Interviewer: The target is a response regulatory domain-containing protein from Chloroflexota.

Target sequence: MVAWNSSGANKMQNILVISKDEEMLNVWTTFFREKNYQVICEKNPNEGLQTSRLLTPALIIIDLDLSQSEYLEFCRQIRSTTNGSILVLASKNNESDISNYYQVGADELITKPVNPMAVLIKAITRLARQEWITPRKEVVQVHV

Starting minibinder: PSNEEDKREFRRLVRENPKKLKRFLRLFNRLNESEDFEEKKERLRELKRFLRENPAVARIYELYRELRRRR

Co-folded model of the target and the binder:
């Protein structure tokens, strides 16, 4: 019998940041690590998706330069990997664009250019809300 | 239904790959138990490599996640 430990985020929550913006990454990782979060940075969308599947992060910040259709599909894929919060940073968002991001599962859409502190405030607010919700405890037993 | 088909595939792959699945579970648990940032990065890289080299196990994990999501 083989059991999976799906509650692997003991008390330390994983934050995944998918971005190529080195300056923003440095600000965010410094702040989150000082708050005792485990931050993983990925620059490649496909690597980010795989990391999300393996870590099931409590928060994912997506900051990529993709066409809208590619971005929406990527958000949909990320949504399928986690119950955590998804914050999307995107440019040139009209009301239709905004609605589309929420429809694919984004929890927040932030229009670039952004103040890095504004992103942090939204992230912390989302993480605090998650702490009031009882985490799911999932155990799957496999008979061999 | 496709849910039963996935369960049959899952059970078959688990039965056929016991040693590699045990190794995956060990690597997966080590990743989840890591408290050090640099250690976690290395264990994540190691696990990603293992899954690339062992597509049957990658499929097992995919099925596990899908079947869990559907509950």
């Amino acid at each position: 019998m083989v059991a999976w430990n799906s509650s692997g985020a003991n008390k330390m929550q994983n934050i995944l940041v998918i971005s190529k913006d080195e300056e923003m990454l440095n600000v965010w990782t410094t702040f989150f690590r000082e708050k005792n979060y485990q931050v993983i940075c990925e620059k490649n969308p496909n690597e980010g998706l795989q990391t999300s599947r393996l870590l099931t992060p409590a928060l994912i910040i997506i900051d990529l330069d993709l066409s809208q259709s590619e971005y929406l599909e990527f958000c949909r894929q990320i949504r399928s990997t986690t119950n955590g919060s998804i914050l999307v940073l995107a440019s040139k968002n009209n009301e239709s664009d905004i609605s589309n991001y929420y429809q694919v599962g984004a929890d927040e859409l932030i229009t670039k250019p952004v103040n890095p502190m504004a992103v942090l405030i939204k992230a912390i607010t989302r993480l605090a809300r998650q702490e009031w919700i009882t985490p799911r405890k999932e155990v799957v037993q496999v008979h061999v | 239904p496709s849910n039963e088909e996935d369960k049959r595939e899952f059970r078959r792959l688990v039965r056929e790959n016991p040693k590699k699945l045990k190794r995956f579970l060990r690597l997966f648990n080590r990743l989840n138990e890591s408290e050090d940032f640099e250690e976690k990065k290395e264990r994540l890289r190691e696990l990603k490599r293992f899954l690339r080299e062992n597509p049957a196990v990658a499929r097992i994990y995919e099925l596990y996640r899908e079947l869990r999501r559907r509950r």

Designer: Every structure and outcome here is a model's prediction, with nothing measured at the bench.

Interviewer: What happens when the binder takes L to R at position 44 and R to K at position 68?

Designer: Predicted affinity falls sharply, so the starting design stays as the baseline. L44, on the binder's third helix, rests against target T51 and L54, while binder R68 forms a salt bridge with target E138. The mutant has no reliable placement on the target. Lysine keeps the charge at 68, so I suspect the arginine, which brings a charge to a largely nonpolar contact.

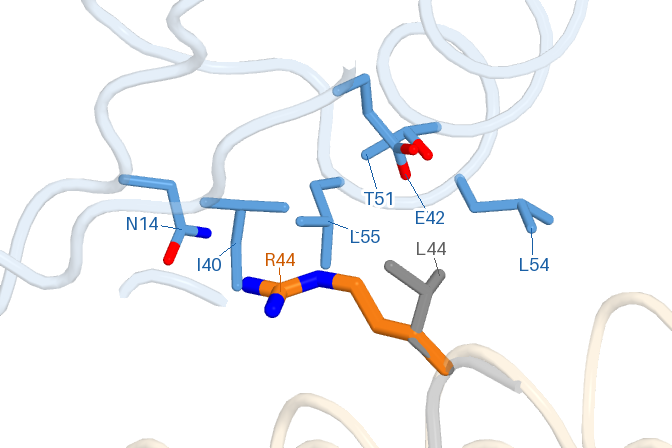
L to R at position 44, laid onto the earlier pose near target T51 and L54, with the old side chain gray, the new one orange and target residues blue. Dashes in these pictures mark polar contacts in a single prediction; only those that persist from model to model count as bonds in the text.

Interviewer: How about L to Y at position 51, Y to D at position 61 and Y to W at position 64?

Designer: That mutant is less likely to bind, by the model, and is dropped. In the baseline, binder L51 and Y61 both touch target L54. Y61 also meets target W4 and hydrogen-bonds to the backbone of target R53, while binder Y64 lies against target W4 and V140. A short, charged aspartate probably cannot replace the ring at 61, but the new pose is uncertain, and either enlarged side chain could contribute.

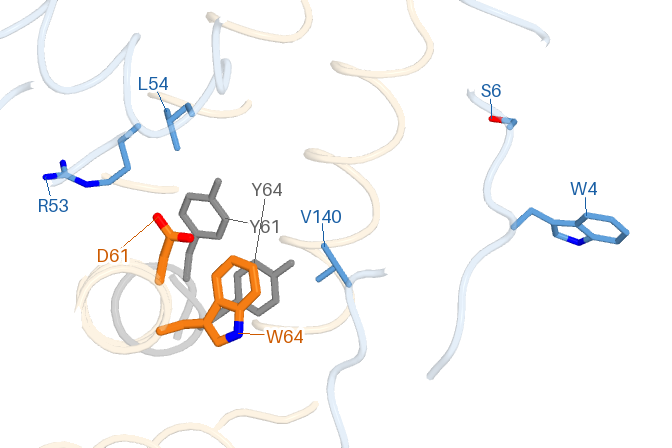
Y to D at position 61 and Y to W at position 64, with target W4, R53, L54 and V140.

Interviewer: And N to D at position 29, S to A at position 34 and R to Q at position 65?

Designer: It comes out behind in the prediction, and the baseline stands. Binder N29 only grazes target N5, but binder S34 makes a backbone hydrogen bond to target Q38. Binder R65 lies along target R53 and bonds to the backbone of target T81. Glutamine may be too short for that reach, though without a trustworthy pose this is a guess.

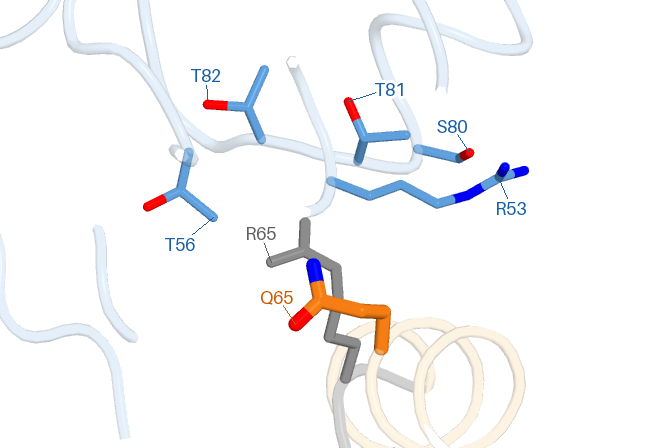
R to Q at position 65, with target R53 and T81.

Interviewer: What about F to M at position 10 with N to H at position 32?

Designer: The pair is predicted to boost binding and becomes the baseline. Position 10 has no steady target contact either way. On the binder's second helix, N32 only brushes the target, whereas H32 hydrogen-bonds to the backbone of target L54 and leans on target L55. Binder F37 also gains contact with target I40, and binder K40 bonds to target N14. Histidine offers both a polar nitrogen and a flat packing surface, making it the likelier contributor, though it is not tested alone.

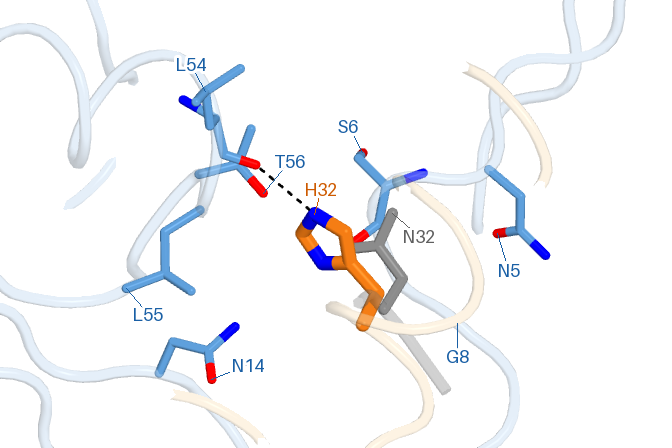
N to H at position 32, with target L54 and L55.

Interviewer: Then V to I at position 14, H to E at position 32 and Y to F at position 64?

Designer: This is expected to be a much weaker binder, so none is kept. Binder V14 touches target V142 and V144 in the baseline, and binder Y64 touches target W4 and V140. Those two mutations are conservative. Glutamate at 32, however, removes the ring beside target L55 and cannot ordinarily donate a side-chain hydrogen bond. That may be why no convincing pose emerges.

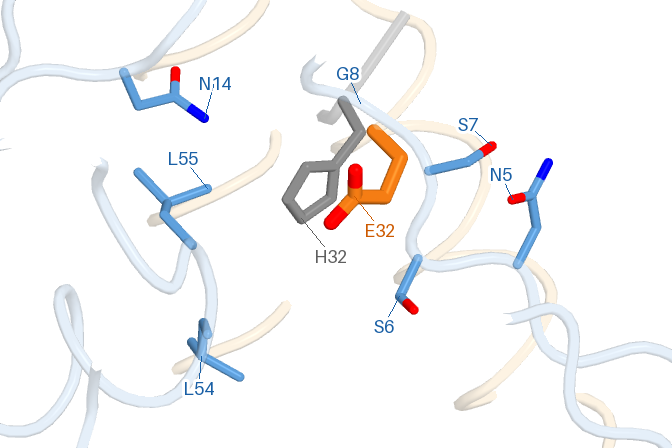
H to E at position 32, with target N14, L54 and L55.

Interviewer: What do K to P at position 41 and K to R at position 48 do?

Designer: Predicted affinity hardly moves, and the baseline is unchanged. Binder R48 keeps the lysine's salt bridges to target E42 and E47 but loses its contacts with target Q50 and T51. Binder P41 settles against target I40, while binder F37 shifts from target V39 and I40 toward M12 and Q38. The gains and losses may cancel, with the positive charge at 48 preserved.

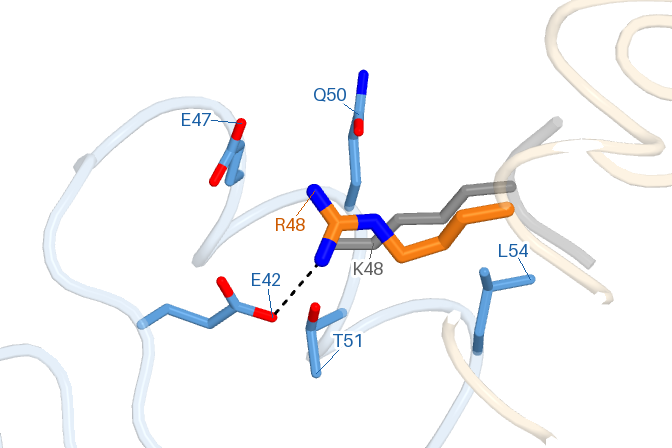
K to R at position 48, with target E42, E47, Q50 and T51.

Interviewer: And L to D at position 21 with D to G at position 36?

Designer: The mutant comes out level in the prediction and is not adopted. Binder L21 only skims target W4, and D21 has no steady contact. Loop position 36 stays at the fringe of target Q38. A few polar links disappear elsewhere as packing against target L54 and L55 grows. Both positions seem peripheral in this baseline.

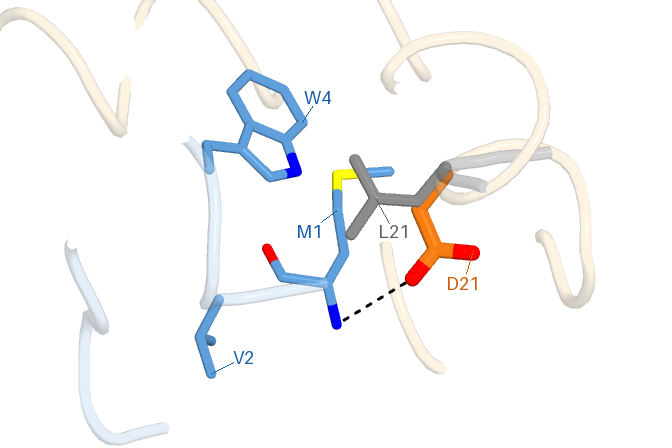
L to D at position 21, with target V2 and W4.

Interviewer: How does it fare with L to K at position 25, S to T at position 34 and F to S at position 37?

Designer: Predicted affinity rises, and all three enter the baseline. Binder K25 gives up the leucine's packing against target V2 and W4, while binder T34 makes a backbone hydrogen bond to target Q38. Where binder F37 lies across target R33, V39 and I40, S37 hydrogen-bonds to the backbone of V39. Binder E38 also gains a salt bridge with target R33. A smaller residue may let this stretch fit more closely along the target's strand, but the credit cannot be divided.

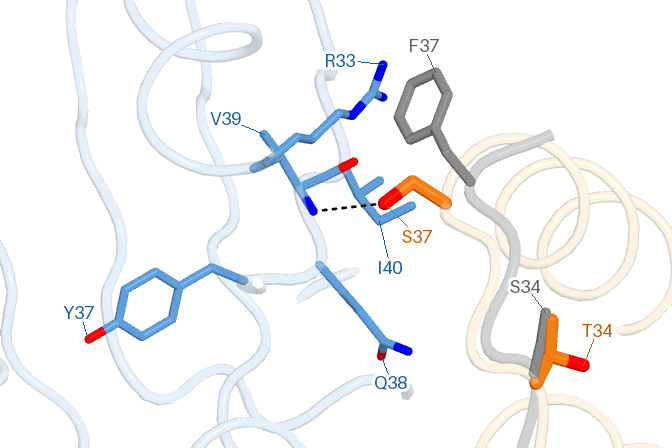
F to S at position 37 and S to T at position 34, with target R33, Q38 and V39.

Interviewer: What about E to K at position 38 and L to N at position 44?

Designer: By the model, it is far less likely to bind, and the baseline holds. The pose is unresolved, but both mutations are plausible causes. Lysine at 38 would face target R33 with a like charge, and asparagine at 44 puts a polar amide where leucine covers target T51 and L54.

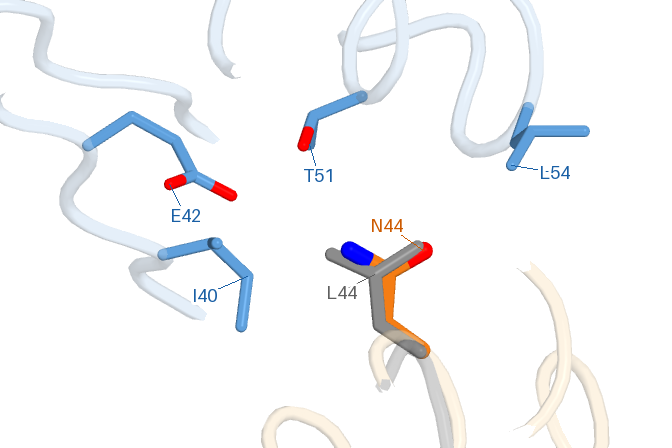
L to N at position 44, laid onto the earlier pose near target T51 and L54.

Interviewer: And E to L at position 38, L to F at position 44 and Y to R at position 61?

Designer: They are predicted to diminish binding greatly and are discarded. With no dependable pose, I can only reason from the old contacts. Binder L38 cannot form the salt bridge to target R33, and phenylalanine may crowd the site at 44. Binder R61 would replace a ring against target L54 with a positive charge near target R53.

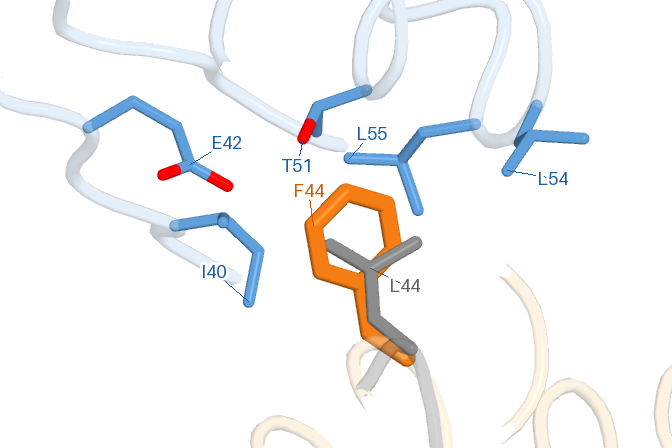
L to F at position 44, laid onto the earlier pose near target I40, T51, L54 and L55.

Interviewer: What comes of S to T at position 37, L to H at position 44 and R to N at position 69?

Designer: That mutant lands far behind in the prediction, so the baseline stays. Its placement is uncertain. Binder R69 has only a glancing contact with target S80, and threonine retains the hydroxyl that binder S37 offers target V39. My suspicion falls on binder H44, a polar ring in place of the leucine against target T51 and L54.

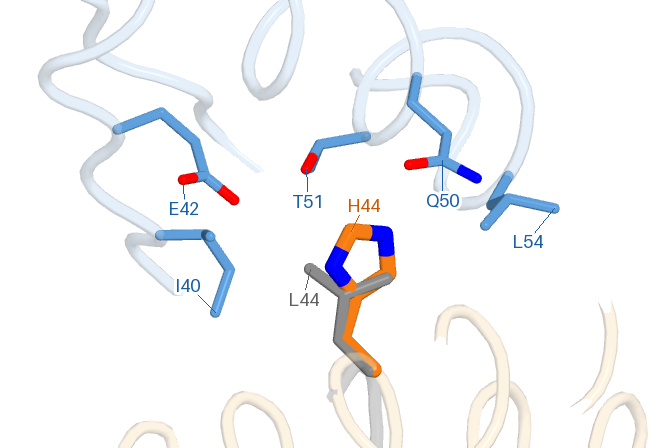
L to H at position 44, laid onto the earlier pose near target I40, T51 and L54.

Interviewer: How about S to L at position 37 with Y to W at position 61?

Designer: It is expected to bind about as well as the baseline, which is retained. Binder W61 preserves the contact with target L54 and the bond to target R53's backbone, and also reaches target W4. Binder L37 trades the bond to target V39 for packing against target R33, whose salt bridge with binder E38 disappears. Another aromatic hydrogen-bond donor seems acceptable at 61, although a gain at one position could mask a loss at the other.

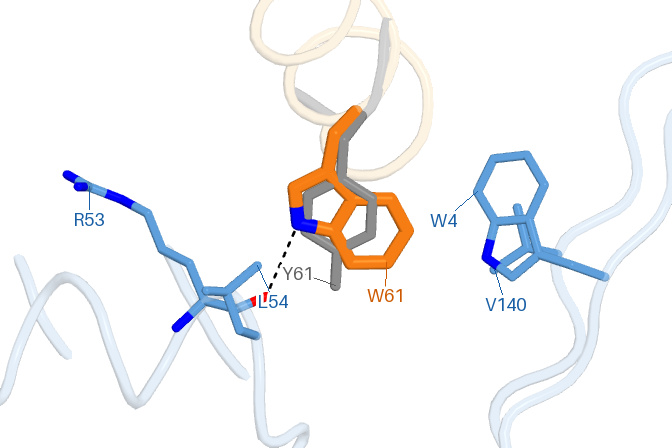
Y to W at position 61, with the old binder laid onto the new pose near target W4, R53 and L54.

Interviewer: And L to I at position 47 with R to Q at position 71?

Designer: This is expected to be a stronger binder, and it becomes the baseline. Position 71 has no steady target contact before or after, and binder I47 touches target L54 as the leucine does. Binder L44 gains target L55, while binder L51 loses target L54 and binder R65 loses its bond to target T81. Isoleucine's branching may adjust how the third helix sits, but the contacts do not clearly explain the gain.

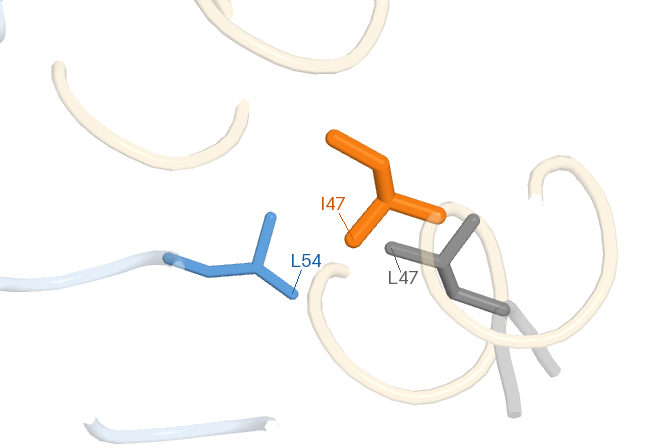
L to I at position 47, with target L54.

Interviewer: What do M to Y at position 10 and R to E at position 23 do?

Designer: Predicted affinity is essentially unchanged, and neither is kept. Binder Y10 just brushes target M1 and V142, while position 23 makes no lasting contact with either charge. Both probably lie too far from the main interface to matter much.

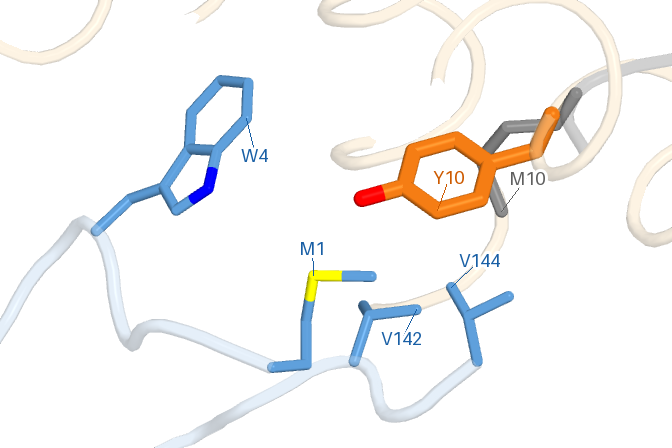
M to Y at position 10, with target M1 and V142.

Interviewer: And M to Y at position 10 and R to E at position 23, plus K to E at position 19?

Designer: The prediction is level again, leaving the baseline in place. Binder Y10 now grazes target W4, and positions 19 and 23 have no steady partner. That part of the second helix seems to tolerate charge reversal.

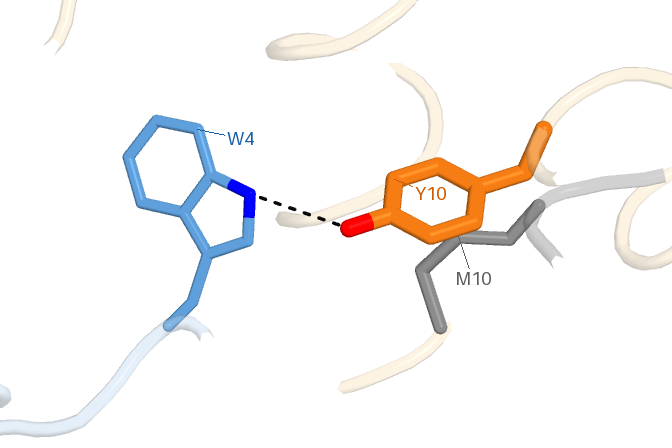
M to Y at position 10, with target W4.

Interviewer: What about K to L at position 25 and S to F at position 37?

Designer: Predicted affinity falls steeply, so the baseline keeps K25 and S37. Both mutations restore starting residues. Binder K25 touches target W4 in the current baseline, and L25 does too. Binder F37 packs against target R33 and V39 but gives up serine's backbone bond to V39. That loss may contribute, yet the level mutant carrying L37 also lacks it. The ring's bulk or the change at 25 may matter, and the contacts leave the size of the drop unexplained.

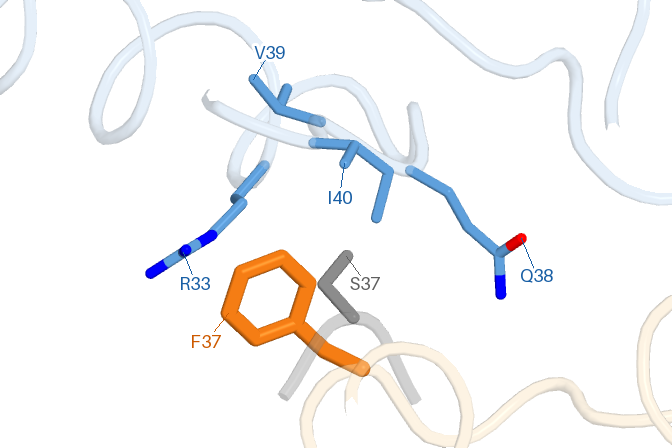
S to F at position 37, with target R33 and V39.

Interviewer: How about E to D at position 35 with L to F at position 44?

Designer: It is much less likely to bind, by the model, and is set aside. Binder E35 bonds to target Q38 through its backbone, which aspartate could in principle preserve. Binder L44 nestles among target I40, T51, L54 and L55, where a rigid ring may not fit. Every mutant replacing L44 lacks a credible pose, suggesting that both shape and nonpolar character matter, though each carries other mutations.

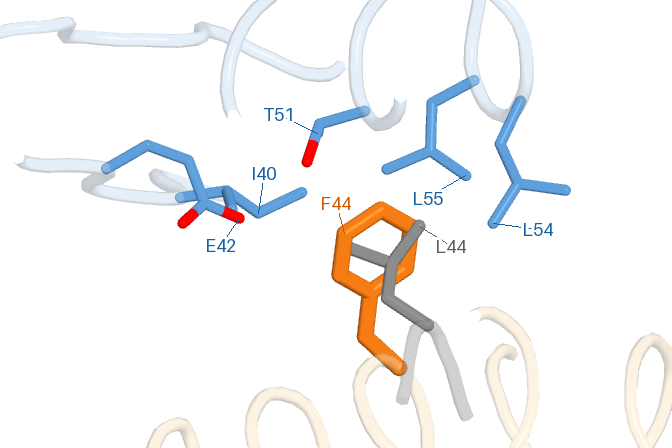
L to F at position 44, with target I40, T51, L54 and L55.

Interviewer: Which design is best overall?

Designer: The current baseline, which comes out far ahead of the start in the prediction. It carries M10, K25, H32, T34, S37, I47 and Q71.

Its sequence: PSNEEDKREMRRLVRENPKKLKRFKRLFNRLHETEDSEEKKERLREIKRFLRENPAVARIYELYRELRRRQ

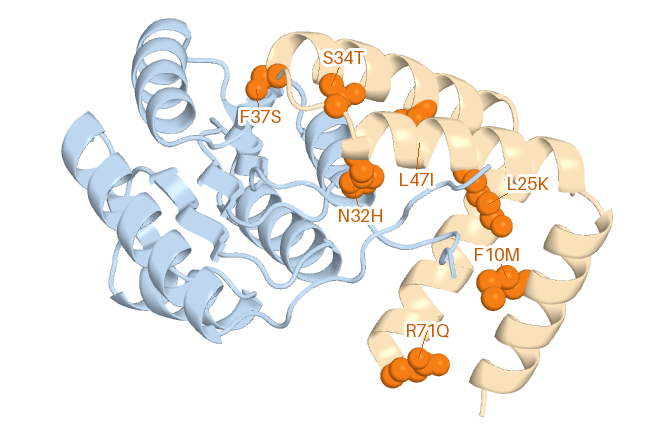
The whole final complex, with the target pale blue, the binder pale orange and side chains that differ from the start as orange spheres.

Interviewer: What does this target want from a binder?

Designer: The predictions favor branched, nonpolar side chains against the patch formed by target I40, T51, L54 and L55. Binder L44 sits at its center, with I47 and L31 alongside. Around them, the favored designs have rings that both pack and hydrogen-bond to the target's backbone: histidine at 32 and tyrosine, or perhaps tryptophan, at 61.

Along the target's strand, they favor backbone bonds from binder T34 and E35 to target Q38, and a small serine at 37 facing target V39. Charges are complementary, with lysine or arginine at 48 for target E42 and E47, and glutamate at 38 for target R33. Binder positions 10, 19 and 23 appear more permissive.

The predictions argue against charged, polar or aromatic replacements at 44, glutamate at 32, a charged residue at 61, and restoring binder L25 and F37 together. Because the mutations come in groups, each single-position preference remains an inference.